A tyrosine on a target helix sat at the center of this site, with side chains from several binder helices gathered around it. The target was an ankyrin repeat domain-containing protein from Dillenia turbinata, possibly a single domain of it, and the binder was a 91-residue minibinder. All structures and binding outcomes here were computed, and none was measured.

Target sequence: MTTQQEREGSSAGNYFDLYRATLKGDWKRAEAIFDQDESALTAKINPFGYNALQIAVELGHATFAVNTINRMPLEALKDGTNSGNTALNVAARSDCINAARALVQRDPDLTQTRCNGDRAPILEAAINGSKAVLQFLCSATRDENPSPFRGNDGAWVLYNAIANGLFVYWMSGRRIGASARPED

Starting binder sequence: MSDEEIRELLKQLIEEIAKKNPERGEMHEAMMDILDDIPDSTLRRLYEKYLELYDNDEDTAAPYVLGILALKAKAPDLDWDELDEIIDAFI

Here is the predicted structure of the unmutated complex.
Amino acid sequence: MTTQQEREGSSAGNYFDLYRATLKGDWKRAEAIFDQDESALTAKINPFGYNALQIAVELGHATFAVNTINRMPLEALKDGTNSGNTALNVAARSDCINAARALVQRDPDLTQTRCNGDRAPILEAAINGSKAVLQFLCSATRDENPSPFRGNDGAWVLYNAIANGLFVYWMSGRRIGASARPED
Amino acid sequence: MSDEEIRELLKQLIEEIAKKNPERGEMHEAMMDILDDIPDSTLRRLYEKYLELYDNDEDTAAPYVLGILALKAKAPDLDWDELDEIIDAFI
């Protein structure tokens, strides 16, 4: 309470310290900030609308990212950057597998969220050549309403996986995630 | 669609992709060579299969065929039926 009020009174200072801690992957410093100001967990802390989680994921600070995921309110995990990228979209672009696993464990429906460019996380992974996240999302993404494995999305996921040399990992992830697989 | 129209559609799509991904130039050249060499009947069978699967949606069928062409470029020793079966197992 009191600490939170002090940091809110210097909002530029509050988020600047968090931003620096996030860039360095300094969880201990960030944890102290979050303990003093819970609103910092969900604040947008750069001009592109990133929160600390999204920056940590993009920079590959896996421990920082996982710890932040575990503390964030569930609804905040769906927050998008100015480009509509959730943390899972960022993890798919950056091949941050530890964050991707933690995010999907918290909210499996994150696999269905789309950025402003209308890309589900699995398509983001395929386009960017994110080997570990692609294999994971092939096994973890729900094949339902709408399915990113069928139709136009499925076609482009498959093509990009092949083009990026990831077809073996796409096949492996699909085999793990598949039950009886009708192609409708 | 005529065989020529199918080839032209796929050529245009490969050209569009190539403009966006210049680092993949060797693969796109191989895909163009493969598209030139694939028999008309084989190309039509693959394209019409994906049209049927996706309610005559050409915007969906075409990139599935591109996936097969890309896979042929990566695995040239497999014949067209083997490539099609591999992809069918997972979609």

That tyrosine, Tyr159, shared a mostly nonpolar surface with target Ala155, Trp156, Leu158 and Ile162. Target Gly151 and Asn152 formed one edge of the site, and Phe167, Trp170 and Met171 another. Each mutant was compared with the parent sequence, the best design up to that point.

The first mutant changed Asp59 to Tyr and Tyr64 to Asp. Asp59 had made a backbone hydrogen bond to target Asn152, while Tyr64 lay against target Gly154, Ala155 and Leu158 and bonded to the Ala155 backbone. The pair was predicted to destabilize the complex greatly. No reliable pose emerged, but replacing a ring with a charge on that nonpolar patch was a plausible cost.

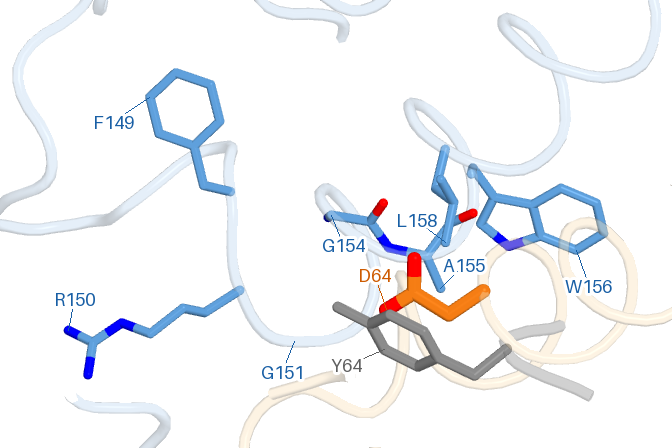
Tyr64 to Asp, overlaid on the parent pose near target Gly154, Ala155 and Leu158, with the old side chain gray, the new one orange and target residues blue. Throughout, dashed lines are the polar contacts of just the one model drawn; the description keeps to bonds found in a majority of the models.

Ala70 to Arg came with Phe90 to Tyr. Ala70 had touched target Tyr159 and Ile162, and Phe90 had rested on target Trp170, Met171, Arg174 and Arg175. A large destabilization was predicted, and the binder could not be placed with confidence. Arginine may have been too large for the alanine's space, though the added hydroxyl could also have mattered.

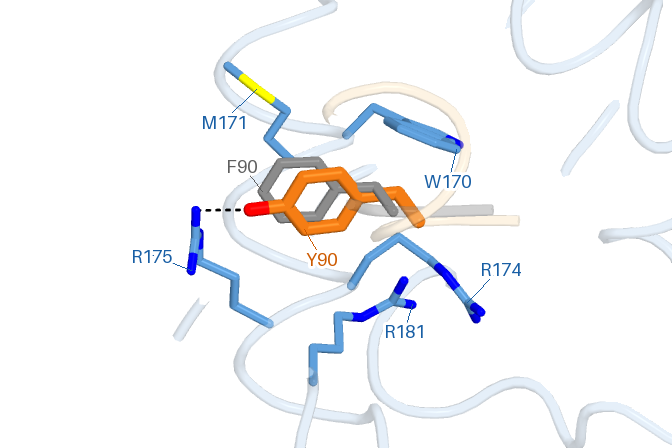
Phe90 to Tyr, beside target Trp170, Met171, Arg174 and Arg175.

Thr60 to Lys altered a residue that touched target Gly151 and Asn152, and Lys74 to Leu one that leaned on target Ile162. Together they were predicted to destabilize the complex severely. The model gave no trustworthy contacts, so loss of the threonine's hydrogen bond to the Asn152 backbone remained only a possible reason.

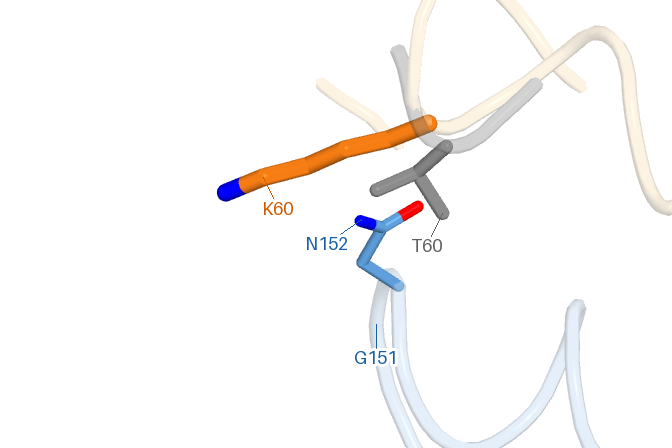
Thr60 to Lys, beside target Gly151 and Asn152.

The next substitutions were Asp59 to Glu, at the backbone bond to target Asn152, and Ala70 to Pro, over target Tyr159 and Ile162. The predicted complex was far less stable. In a shifted pose, Glu59 bonded backbone to backbone with target Gly151, Pro70 kept the alanine's partners, and binder Thr60 lost its hold on Asn152. Proline lacks the amide hydrogen that a helix uses for bonding and may have distorted this one.

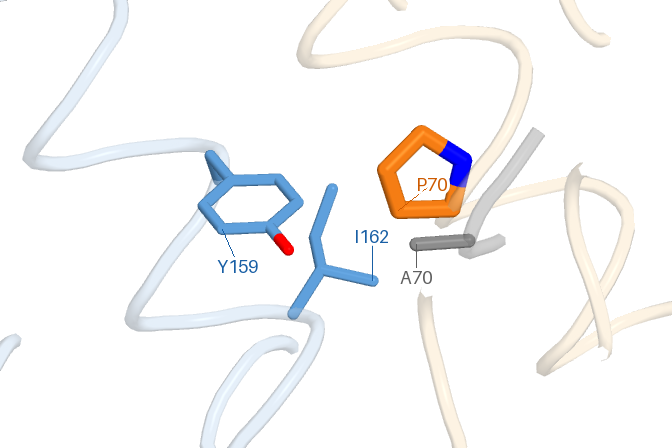
Ala70 to Pro, with target Tyr159 and Ile162.

Arg24 to Lys was paired with Leu71 to Glu. Arg24 had hydrogen-bonded to target Asn160 and Asn164 and touched Ala163, while Leu71 met target Phe167. This mutant was predicted to destabilize the complex strongly. The binder moved, leaving Lys24 just grazing target Gly165 and Glu71 against Phe167. Lysine may not have reproduced the arginine's spread of hydrogen bonds, and a carboxylate probably suited the aromatic ring poorly.

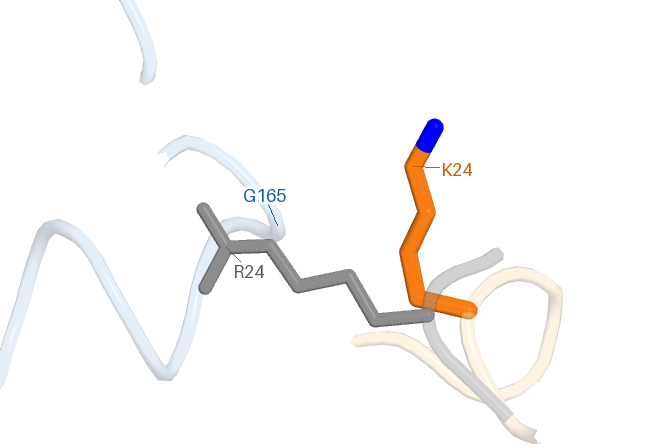
Arg24 to Lys near target Gly165, with the old binder overlaid on the new pose.

Arg24 to Phe changed the same partner of the target asparagines, and Ile87 to Leu changed a contact with target Leu158 and Phe167. The computed result was a large destabilization with no dependable pose. A phenyl ring cannot donate the arginine's hydrogen bonds, which may have contributed.

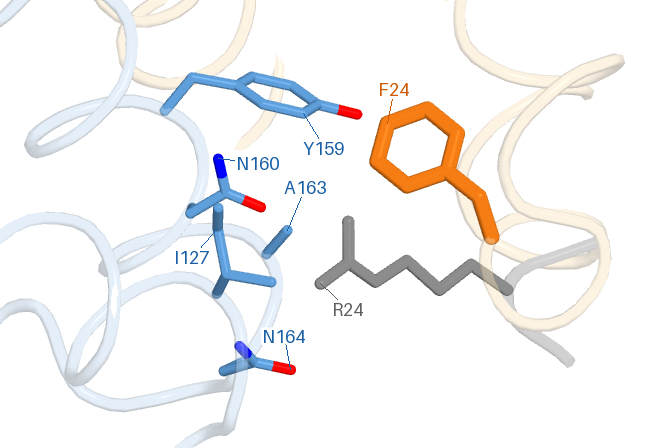
Arg24 to Phe, overlaid on the parent pose near target Asn160, Ala163 and Asn164.

Asp59 to Tyr and Ile87 to Leu were then combined, where the old residues had met target Asn152 and the Leu158 and Phe167 patch, respectively. They were predicted to destabilize the complex greatly, and its geometry was uncertain. Both substitutions had appeared in earlier poor mutants, but never alone, so the cost could not be assigned.

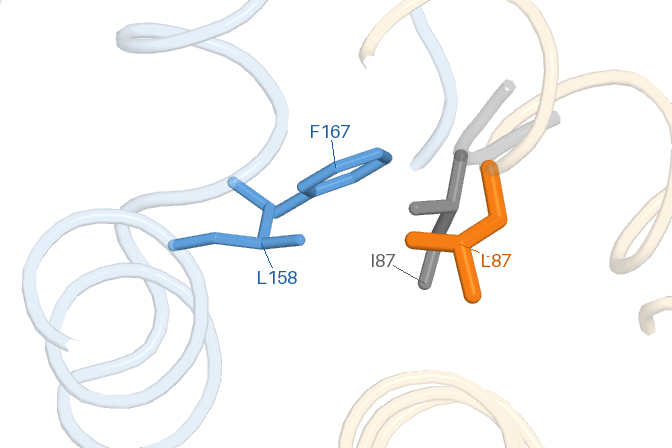
Ile87 to Leu, with target Leu158 and Phe167.

Tyr54 to Leu replaced a binder loop residue lying on target Arg150 and Gly151, while Phe90 to Met replaced the ring beside target Trp170 and Met171. Predicted stability fell steeply. No credible pose was available to explain it, although both edges of the interface had given up an aromatic ring.

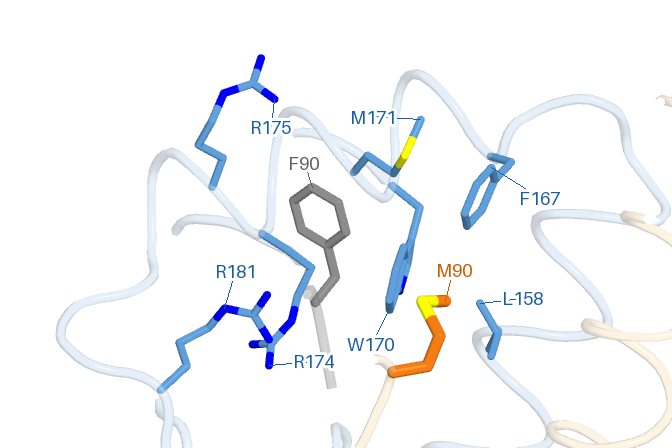
Phe90 to Met, overlaid on the parent pose near target Phe167, Trp170 and Met171.

Met27 to Tyr accompanied Ala89 to Lys. Met27 had touched target Ala163, and Ala89 had no lasting contact with the target. The mutant was predicted to leave stability about unchanged and was not kept. Tyr27 still met Ala163 and Lys89 stayed free of the target, while binder Arg24, Met31 and Tyr54 each lost some packing. Those particular contacts seemed dispensable here.

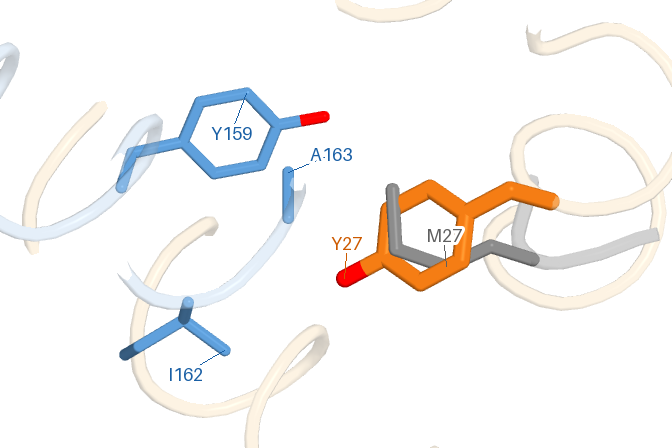
Met27 to Tyr, near target Tyr159, Ile162 and Ala163.

Asp59 to Phe, at the bond to target Asn152, was tested with Leu71 to Lys, at the contact with target Phe167. The prediction was a much less stable complex, without a reliable arrangement of the chains. Either a bulky ring at the polar edge or a charge in the nonpolar patch could have been responsible.

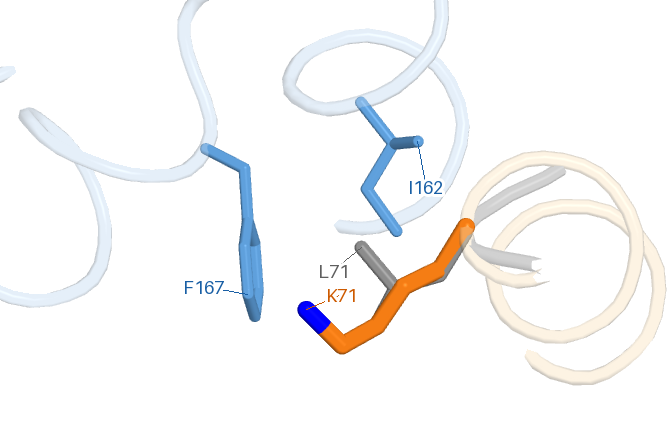
Leu71 to Lys, overlaid on the parent pose near target Ile162 and Phe167.

Leu13 to Met changed a residue that only brushed target Trp156, and Leu53 to Lys one with no persistent target contact. They were predicted neither to stabilize nor to destabilize the complex appreciably, so the starting design remained the parent sequence. Met13 settled against Trp156 and Lys53 found no partner, suggesting that the extra packing was worth little.

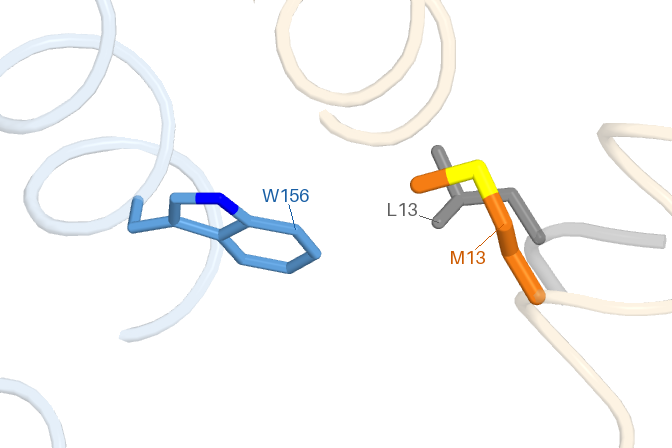
Leu13 to Met, beside target Trp156.

Ile17 to Gln was combined with Lys74 to Arg. Ile17 had lain against target Trp156 and Tyr159, and Lys74 against target Ile162. This mutant was predicted to stabilize the complex and became the parent sequence. Gln17 kept both aromatic neighbors, while Arg74 hydrogen-bonded to the backbone of target Ile162 and Ala163. Binder Thr60 rearranged its bond to target Asn152, and binder Tyr64 lost its bond to target Ala155. Arginine's ability to reach neighboring carbonyls was a plausible source of the gain, but neither substitution was tested alone.

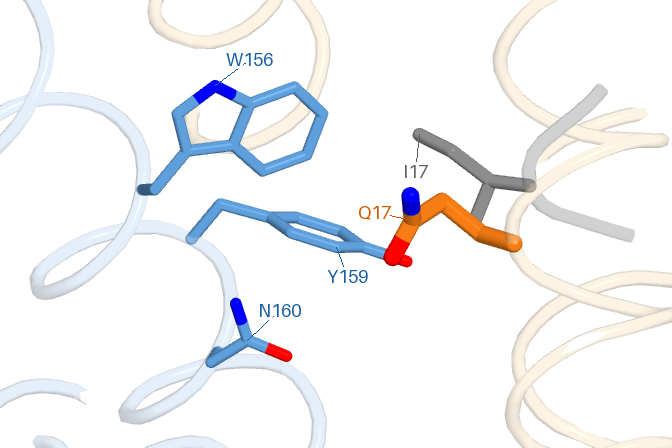
Ile17 to Gln, with target Trp156, Tyr159 and Asn160.

On that background came Tyr54 to Gln and Phe90 to Ile. Tyr54 had covered target Gly151 and bonded to its backbone, and Phe90 had touched target Trp170, Met171 and Arg175. The pair was predicted to destabilize the complex sharply, leaving no convincing pose. Glutamine may have been unable to cover the glycine as a flat ring could, though the isoleucine's share was unknown.

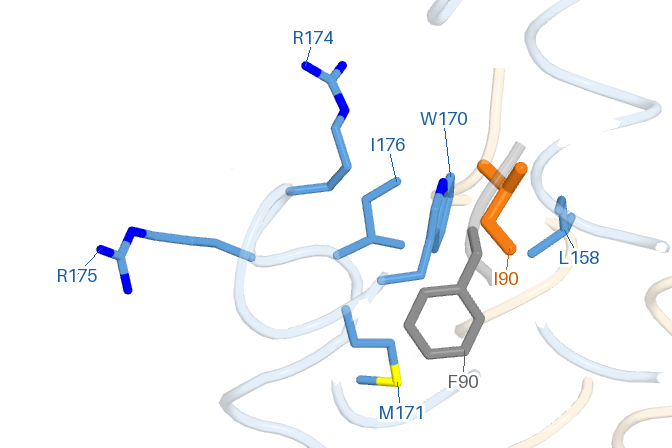
Phe90 to Ile, near target Trp170, Met171, Arg174 and Arg175.

Leu66 to Val shortened a side chain on target Tyr159, and Arg74 to Tyr replaced the partner of the target Ile162 and Ala163 backbone. A large loss of stability was predicted. Val66 still reached Tyr159, but Tyr74 only skimmed target Phe167 and Val168, and binder Thr60 lost its bond to target Asn152. The missing arginine bonds were a likely part of the cost.

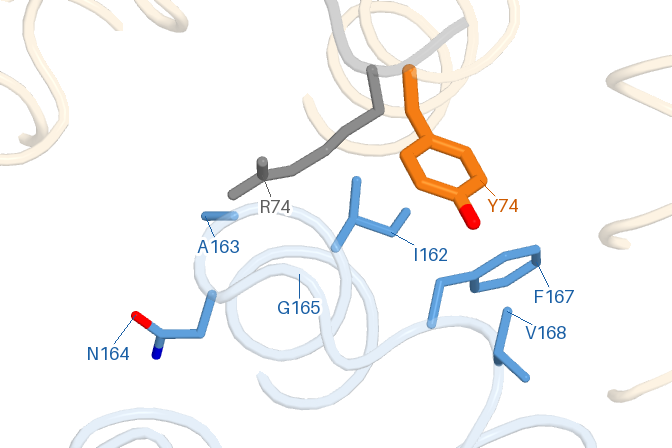
Arg74 to Tyr, near target Ile162, Ala163, Phe167 and Val168.

Met27 to Tyr, over target Ala163, returned alongside Arg74 to Ala, at those same bonds to the target backbone. The combination was predicted to destabilize the complex. Tyr27 kept its contact, whereas Ala74 made none consistently. Because Tyr27 had been tolerated in an earlier mutant, removal of the arginine was the likelier cause.

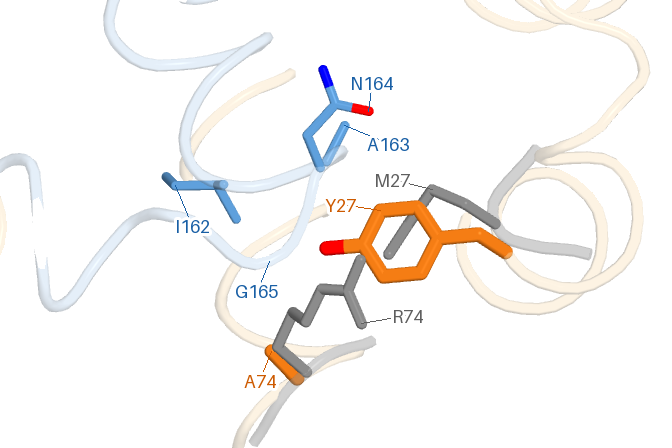
Arg74 to Ala and Met27 to Tyr, with target Ile162, Ala163, Asn164 and Gly165.

Gly67 to Ala was paired with Phe90 to Val. Gly67 had scarcely reached target Tyr159 and Ile162, while Phe90 lay on target Trp170, Met171 and Arg175. The substitutions were predicted to stabilize the complex, and both entered the parent sequence. Ala67 fitted against target Leu158 and Tyr159. Val90 met target Phe167, Trp170 and Met171 and kept the backbone bond to Arg174, although binder His28 lost a hydrogen bond to Tyr159. The new methyl may have filled a gap and steadied its helix, and valine may have fitted its patch more compactly, but their contributions were not separated.

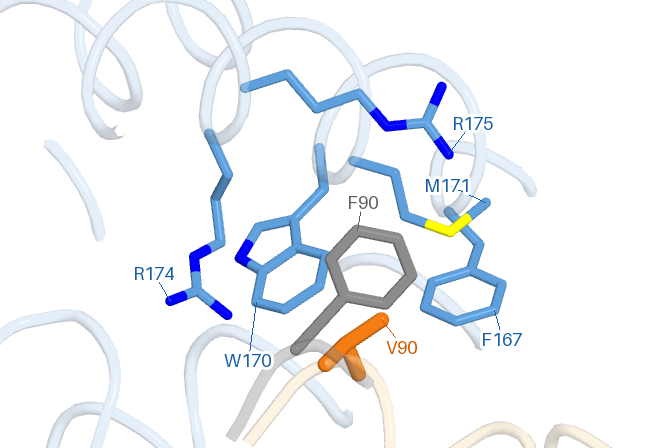
Phe90 to Val, with target Phe167, Trp170, Met171 and Arg174.

Met27 to Arg and Tyr54 to Arg altered the contacts with target Ala163 and Gly151, respectively. They were predicted to destabilize the complex greatly. The binder shifted, and although Arg27 gained a hydrogen bond to target Asn164, Arg54 had no stable partner and binder Arg24 lost its bond to target Asn160. As in the other mutants at position 54, losing the ring over Gly151 may have loosened that edge.

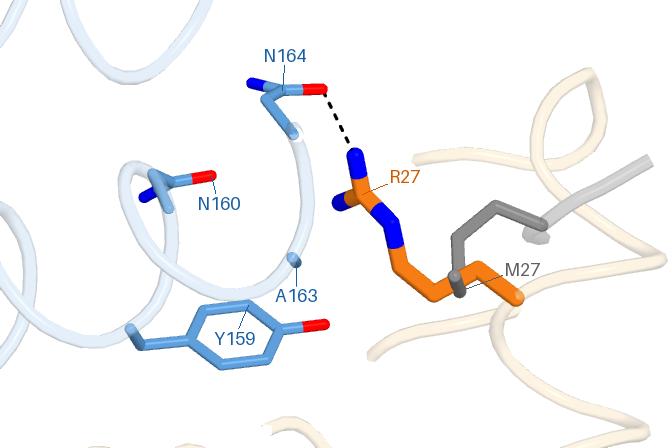
Met27 to Arg, near target Asn160, Ala163 and Asn164.

Thr60 to Ser removed a methyl from the residue on target Gly151 and Asn152, and Ala67 to Val enlarged the one on target Leu158 and Tyr159. The modeled complex was less stable. Ser60 bonded to the Asn152 backbone but no longer packed against that residue. Val67 additionally reached target Ala155, which binder Pro63 ceased to touch. Valine may have crowded the center, or serine may have covered the edge less well.

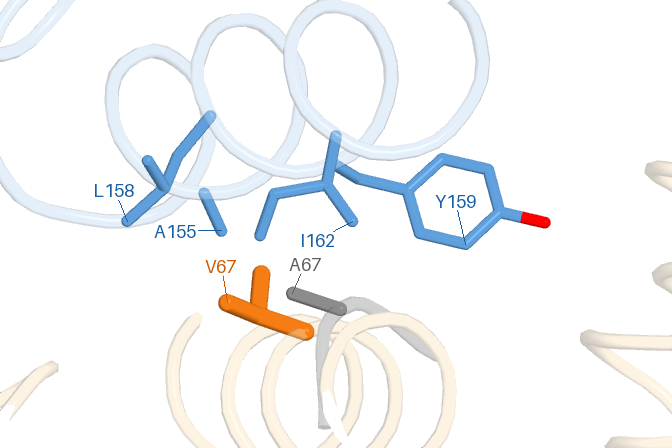
Ala67 to Val, with target Ala155, Leu158, Tyr159 and Ile162.

The best design carried Ile17 to Gln, Gly67 to Ala, Lys74 to Arg and Phe90 to Val. It was predicted to form a far more stable complex than the starting binder, with a confidently modeled interface.

Final binder sequence: MSDEEIRELLKQLIEEQAKKNPERGEMHEAMMDILDDIPDSTLRRLYEKYLELYDNDEDTAAPYVLAILALKARAPDLDWDELDEIIDAVI

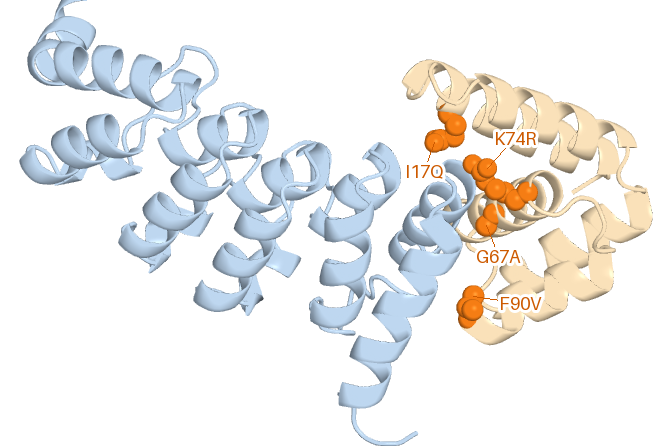
The whole final complex, with the target pale blue, the binder pale orange and side chains that differ from the start as orange spheres.

The predictions favored a binder that laid a closely fitting nonpolar helix face across target Ala155, Trp156, Leu158, Tyr159 and Ile162. Binder Pro63, Tyr64 and Leu66 supplied that face, with small alanines at 67 and 70, while Gln17 lay against the target's aromatic rings. Around target Phe167, Trp170 and Met171, they favored hydrophobic side chains such as binder Leu71, Ile86 and Val90, with Ile87 nearby on target Leu158. Position 90 did not require a ring, at least alongside Ala67.

At the polar margins, the favored residues were binder Arg24 by target Asn160 and Asn164, Arg74 on the target Ile162 and Ala163 backbone, and Tyr54, Asp59 and Thr60 along target Gly151 and Asn152. Binder positions 13, 53 and 89 tolerated the changes tried, and 27 tolerated tyrosine. The predictions argued against replacing those arginines or edge residues, putting charges at 64, 70 or 71, and introducing proline at 70 or valine at 67. Since every mutant carried paired substitutions, each of these single-position preferences remained an inference.